Client: Which surface of the target does the binder cover?

Consultant: A patch of helices, with neighboring strands and loops, on an OmpR/PhoB-type domain-containing protein from Streptomycetaceae. The structures and binding effects, however plausible, are computed rather than measured.

Client: The target sequence is: MALRYPRLDALFSDHPAPARRPAPRPAPAPGLVVDTEQRTVTVEGRPVTMPYLEFELLAHLVGNPLRVHSRRQLMENVWGRPDSGDSRTVATHIARIRRKLGPGHREAIATVRQIGYKYDPRLARTA

The starting design, a 65-residue minibinder, is: NPSGYRPRYRVYRARRGAPPSEARPVDRRAIFDELRDARELVRDLYWFYGSRPDEYYVIVRLVRV

Predicted starting complex, target first:
Amino acid sequence: MALRYPRLDALFSDHPAPARRPAPRPAPAPGLVVDTEQRTVTVEGRPVTMPYLEFELLAHLVGNPLRVHSRRQLMENVWGRPDSGDSRTVATHIARIRRKLGPGHREAIATVRQIGYKYDPRLARTA
Amino acid sequence: NPSGYRPRYRVYRARRGAPPSEARPVDRRAIFDELRDARELVRDLYWFYGSRPDEYYVIVRLVRV
């Protein structure tokens, strides 16, 4: 009889452990400090000046690590407007951020070919 | 070589068959001190916008006037 095949929470759950809490998001790589309240960026103890949209883009990536953000998502979430398909604004801002982060930290801003950009602190090469 | 002047680089978008004078900067504010950074921008532009049949990117070394 069907009640002898409990598909509910009994044997198939077999006392599964509670779902783990989501892992905390990884911190930025050592040496990179992005302070969203004071809107400051420090790289290896050195302050780095970033214009408004460069800061917003960096903070968005660092605040959402490992996630790949498409060009469209970044236009909407950082620039607050739809992606027209002809804007090269995201790529140029990424290039300006990478230059300002410098060797070691620029590597953590990764391009995922034909998909988008992510911040991956594991890719940083800190001295 | 102007010893007190550091070369700067900018990426331009150009059209095949057009005069070089019609090329336009991709971003006038994206000026780089290192050729590597300009090359990374070109790589990203091709990766996200593909190879358009009528366009290409060129890195222009800027000289101080």

Each trial makes one substitution in the baseline, the best binder so far. Might V26W be expected to bind more poorly?

Consultant: Yes, poorer binding is expected. Neither the starting design nor this loop variant has a reliable pose, so no contacts can explain the difference.

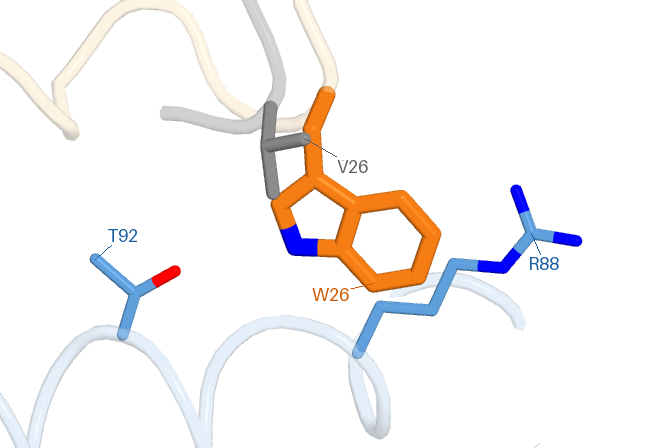
V26W near target R88 and T92, with the old side chain gray, the new one orange and target residues blue. Throughout, dashed lines are the polar contacts of just the one model drawn; the text follows the consensus of the predictions, so the two can differ.

Client: In which direction does A30N move binding?

Consultant: Upward: predicted binding improves, and a credible pose appears. In the binder's loop, N30 hydrogen-bonds to target R99 and to the backbone of T92 and R96, while resting against A95 and R96. Its amide can both donate and accept hydrogen bonds, unlike alanine's methyl, and probably anchors the loop. A30N enters the baseline.

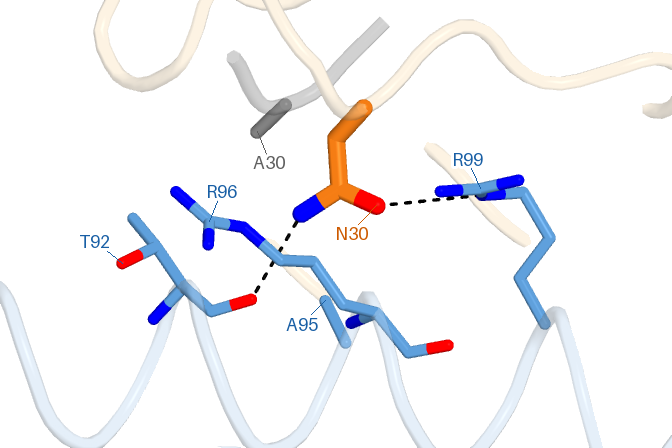
A30N with target T92, A95, R96 and R99.

Client: Should I31Y be carried forward?

Consultant: No; it is predicted to undermine binding badly. The binder's I31 only grazes target R99, yet tyrosine leaves no dependable pose. So slight a contact doesn't explain the loss, though a bulky ring might disturb the loop.

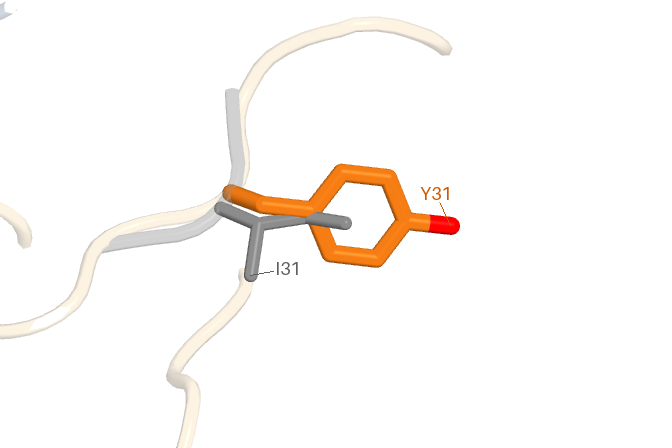
I31Y laid onto the earlier design's pose, with no target residue close enough to draw.

Client: Could N30Q strengthen binding?

Consultant: No, it likely reduces binding in the model. Glutamine still touches target R96 but loses asparagine's hydrogen bonds. Binder R29 also lets go of target R96 and R99, and binder D37 of target R106. The extra methylene seems to put the amide out of register.

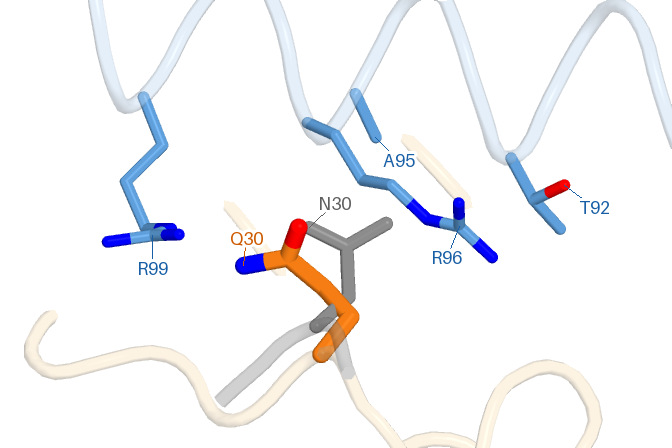
N30Q with target T92, A95, R96 and R99.

Client: Does F48Y help, hurt or do nothing?

Consultant: It hurts predicted binding. F48, in the binder's helix, lies against target T111 and Q114 through Y117, and its backbone hydrogen-bonds to R71. With tyrosine the pose becomes uncertain, perhaps because there is no room for an added hydroxyl.

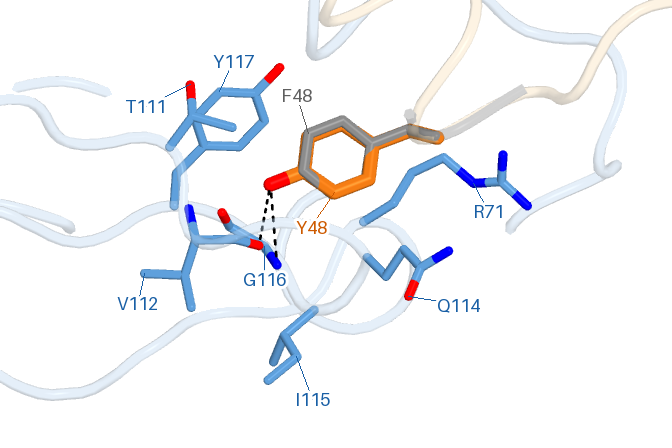
F48Y with target R71, T111 and Q114 through Y117.

Client: Does Y49F improve recognition of the target?

Consultant: No, predicted recognition worsens sharply. The binder's helical Y49 nestles against target R71, S87 and R88 and hydrogen-bonds to the S87 backbone. Phenylalanine keeps the ring but yields no trustworthy pose, suggesting that the hydroxyl holds this part of the interface in place.

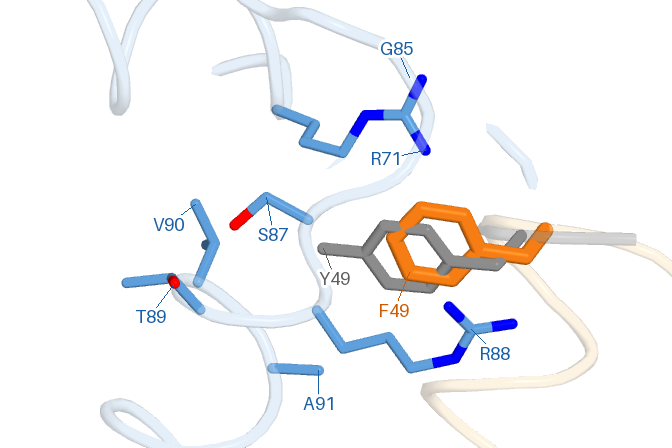
Y49F laid onto the earlier design's pose, with target R71, S87 and R88.

Client: Might D44T be expected to weaken binding?

Consultant: Yes, much poorer binding is expected. From the binder's helix, D44 forms a salt bridge with target R98 and both touches and hydrogen-bonds to T111 and Y117. Threonine gives no settled pose; neutral and branched, it presumably cannot replace a carboxylate serving all those partners.

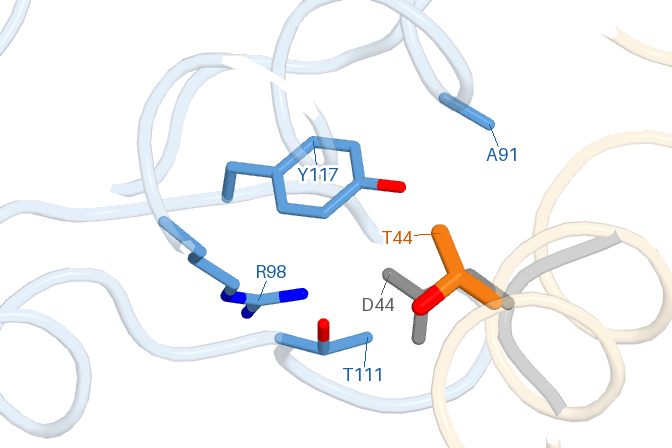
D44T laid onto the earlier design's pose, with target R98, T111 and Y117.

Client: Which way does binding go with E40K?

Consultant: Steeply downward, by prediction. E40, on the same binder helix, leans on target R98 and forms a salt bridge with R106. Lysine would bring a positive charge to those arginines, and repulsion may be why no convincing pose remains.

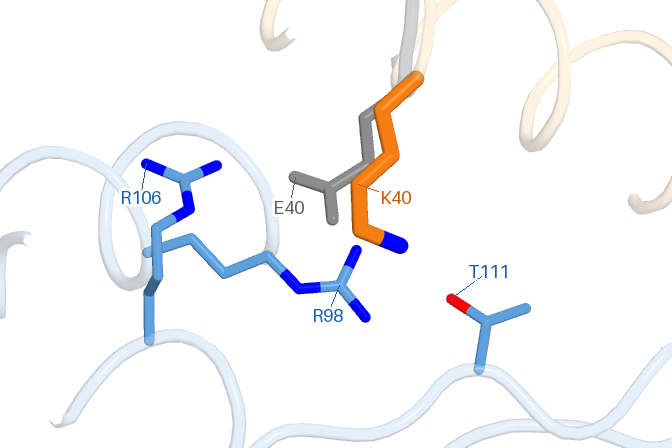
E40K laid onto the earlier design's pose, with target R98, R106 and T111.

Client: Should N30Y go into the design?

Consultant: No; it seems to undermine modelled binding severely, leaving the binder without a clear placement. Asparagine sits close against the target helix at A95 and R96, where a large ring probably cannot fit or reproduce the hydrogen bonds to the backbone.

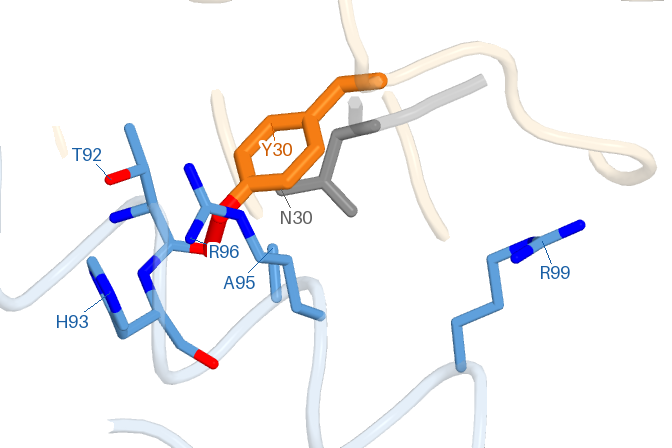
N30Y with target T92, H93, A95, R96 and R99.

Client: Could D44F boost binding?

Consultant: No, a large drop is predicted, with no reliable pose. Phenylalanine can neither pair with target R98 nor hydrogen-bond to T111 and Y117. Hydrophobic bulk looks a poor substitute in this polar site.

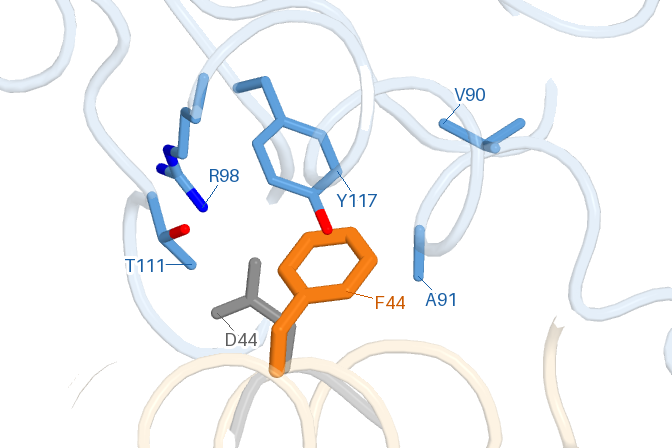
D44F laid onto the earlier design's pose, with target R98, T111 and Y117.

Client: How would you rate N30E?

Consultant: It hurts predicted binding greatly, and the pose is no longer credible. An acid might seem suited to target R96 and R99, but glutamate is longer than asparagine and cannot donate hydrogen bonds to backbone carbonyls, which may matter more than charge here.

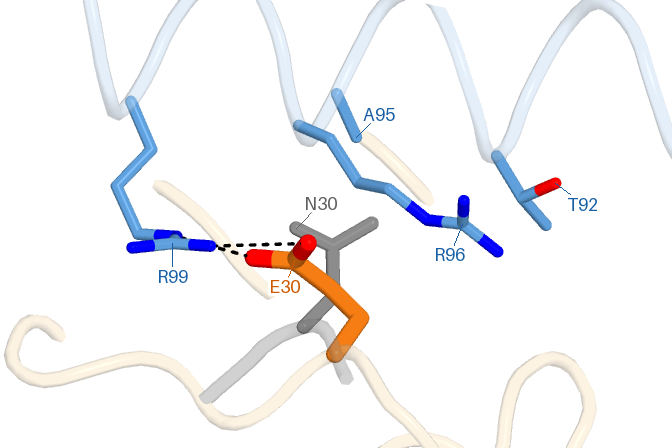
N30E with target T92, A95, R96 and R99.

Client: Does N30F give better recognition?

Consultant: No, computed recognition is far worse, again without a dependable pose. Phenylalanine has no polar group to replace asparagine's bonds to target T92, R96 and R99. As with tyrosine, an aromatic ring appears ill suited to this spot.

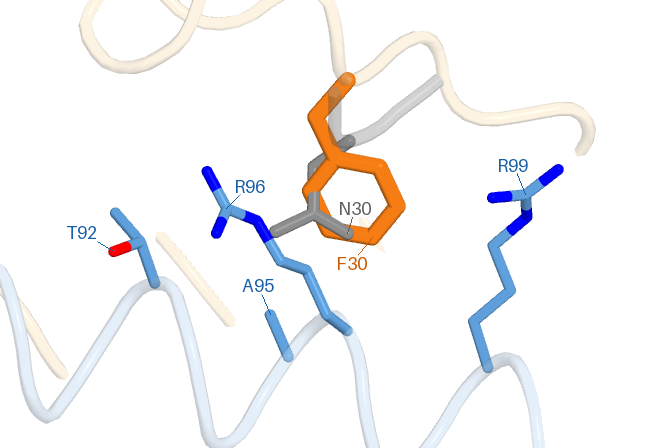
N30F with target T92, A95, R96 and R99.

Client: Might I31V bind more poorly?

Consultant: No; predicted binding is about the same. Valine brushes target R99 as isoleucine does, although binder N30 loses its hydrogen bond to that arginine. The position seems to tolerate a smaller branched side chain, but with no gain the baseline keeps I31.

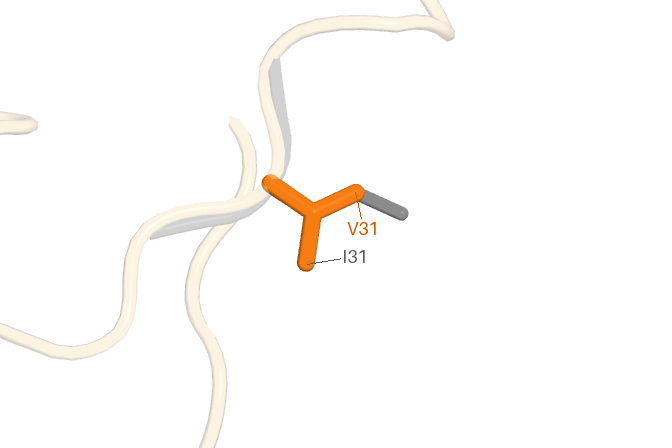
I31V, with no target residue close enough to draw.

Client: What direction does binding take with R29E?

Consultant: Strongly upward, in the prediction. The binder's loop residue R29 lies against target R96, positive beside positive. Glutamate keeps that packing and the backbone hydrogen bond to target R99, and adds a salt bridge with R96. Turning repulsion into attraction apparently outweighs the new proximity to the target's negative E54. R29E joins A30N in the baseline.

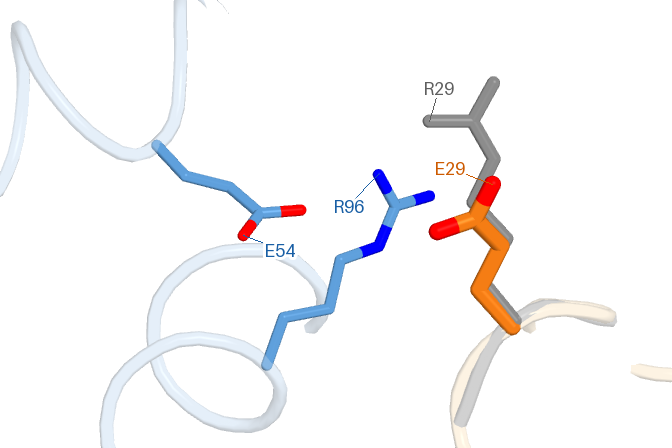
R29E with target E54 and R96.

Client: Should D44E be adopted?

Consultant: No; it is expected to damage binding heavily, and no firm pose emerges. The charge is unchanged, so reach is the likely problem: a longer side chain may carry the carboxylate past the point where target R98, T111 and Y117 can all engage it.

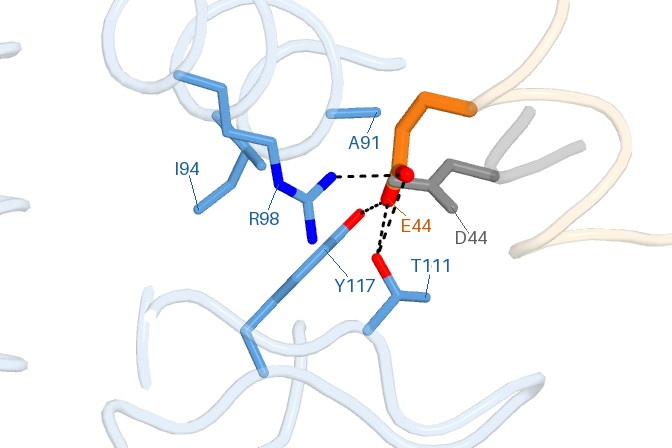
D44E with target R98, T111 and Y117.

Client: Could F48I tighten binding?

Consultant: Yes, a large boost is predicted. Isoleucine retains the backbone hydrogen bond to target R71 and the packing on T111, G116 and Y117, gives up Q114 and I115, and now rests against R71 too.

Elsewhere, binder W47 gains a backbone-to-backbone hydrogen bond with target Q114, binder R13 bonds to the target D86 backbone, and binder Y49 reaches target G85. Binder D37 loses its packing on target R106, and binder E40 a salt bridge with target R98. Given the tyrosine result, I infer that a more compact hydrophobic side chain lets the helix seat better. F48I is added to the baseline.

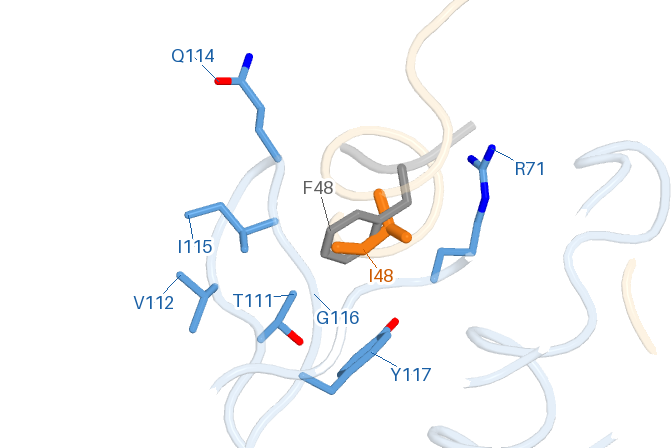
F48I with target R71, T111 and Q114 through Y117.

Client: Is N30D helpful, harmful or neutral?

Consultant: Harmful to predicted binding. Aspartate gains a salt bridge with target R96 but loses asparagine's hydrogen bonds, and binder E29 loses its backbone bond to target R99. Binder Y49 shifts from target G85 to S87, and binder V26 meets target R88. Since the two side chains are nearly the same size, the missing amide donor is the likely cause.

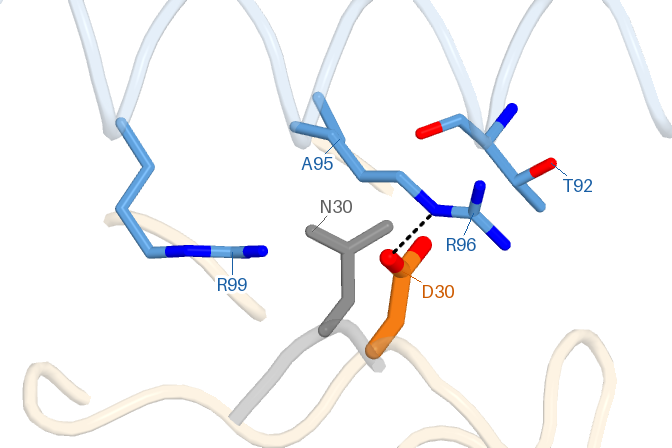
N30D with target T92, A95, R96 and R99.

Client: Does E29S improve recognition?

Consultant: No, modelled recognition falls a long way. Serine still touches target R96, but the salt bridge and the backbone bond to R99 disappear, and binder N30 loses its hold on target T92, A95 and the R96 backbone. A new salt bridge from binder R13 to target D86 and contact between binder V26 and target R88 don't compensate. Merely avoiding a positive charge seems insufficient; the acid probably steadies the loop.

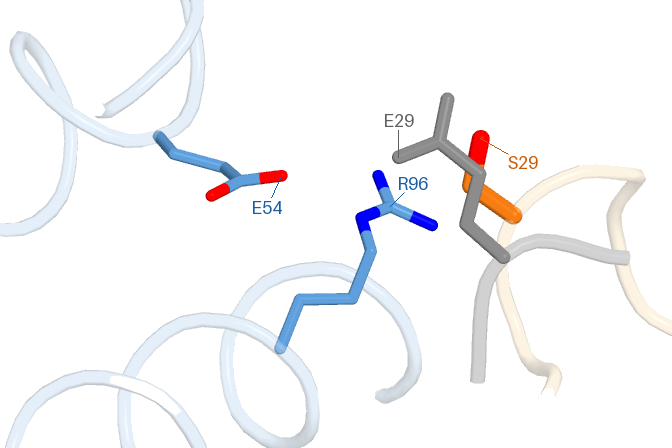
E29S with target E54 and R96.

Client: Might D44N be expected to bind less well?

Consultant: Yes, far weaker binding is expected. Asparagine hydrogen-bonds to target R98 and T111, but loses the salt bridge, the packing and the bond to Y117. Binder V26 meets target R88 and binder R43 moves away from the like-charged target R98, without rescuing it. Together with D44E, this suggests that the site needs both aspartate's charge and its length.

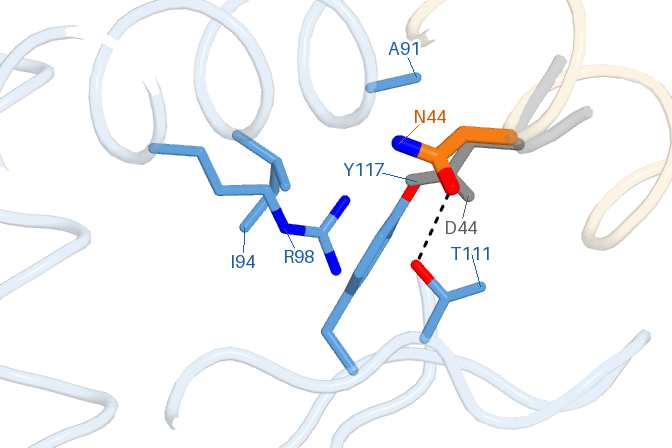
D44N with target R98, T111 and Y117.

Client: Which design is best overall?

Consultant: The one carrying A30N, R29E and F48I. It has a confidently modelled interface and is predicted to bind far better than the start. Its sequence is: NPSGYRPRYRVYRARRGAPPSEARPVDRENIFDELRDARELVRDLYWIYGSRPDEYYVIVRLVRV

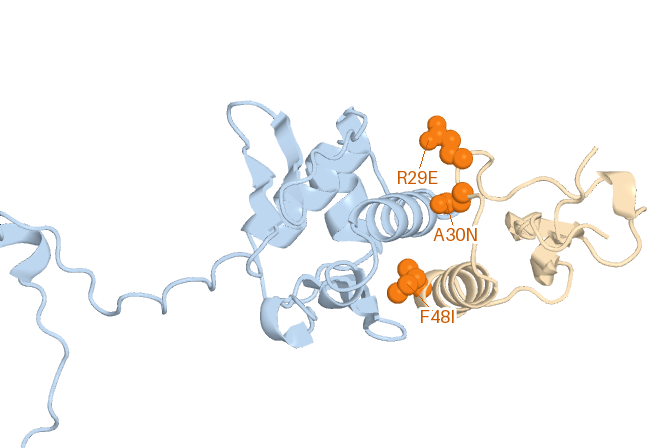
The whole final complex, with the target pale blue, the binder pale orange and side chains that differ from the start as orange spheres.

Client: So what does this target want from a binder?

Consultant: The predictions favor acids facing its arginines: binder E29 at target R96, E40 at R106, and specifically aspartate at 44, meeting target R98, T111 and Y117. They favor asparagine at binder position 30 for hydrogen bonds to the target helix backbone, a compact hydrophobe such as isoleucine at 48, and tyrosine at 49, which in the final model bonds to the backbone of target T89 and V90.

Binder D27, D37 and E55 add salt bridges, and F32, L41, L45 and W47 add packing, though no trial tests them. The predictions argue against positive charge at binder positions 29 and 40, aromatic rings at 30, 31, 44 and 48, and losing the hydroxyl at 49. At 30 and 44, even the closest chemical relatives fare worse, so length and hydrogen-bonding pattern appear to matter as much as charge.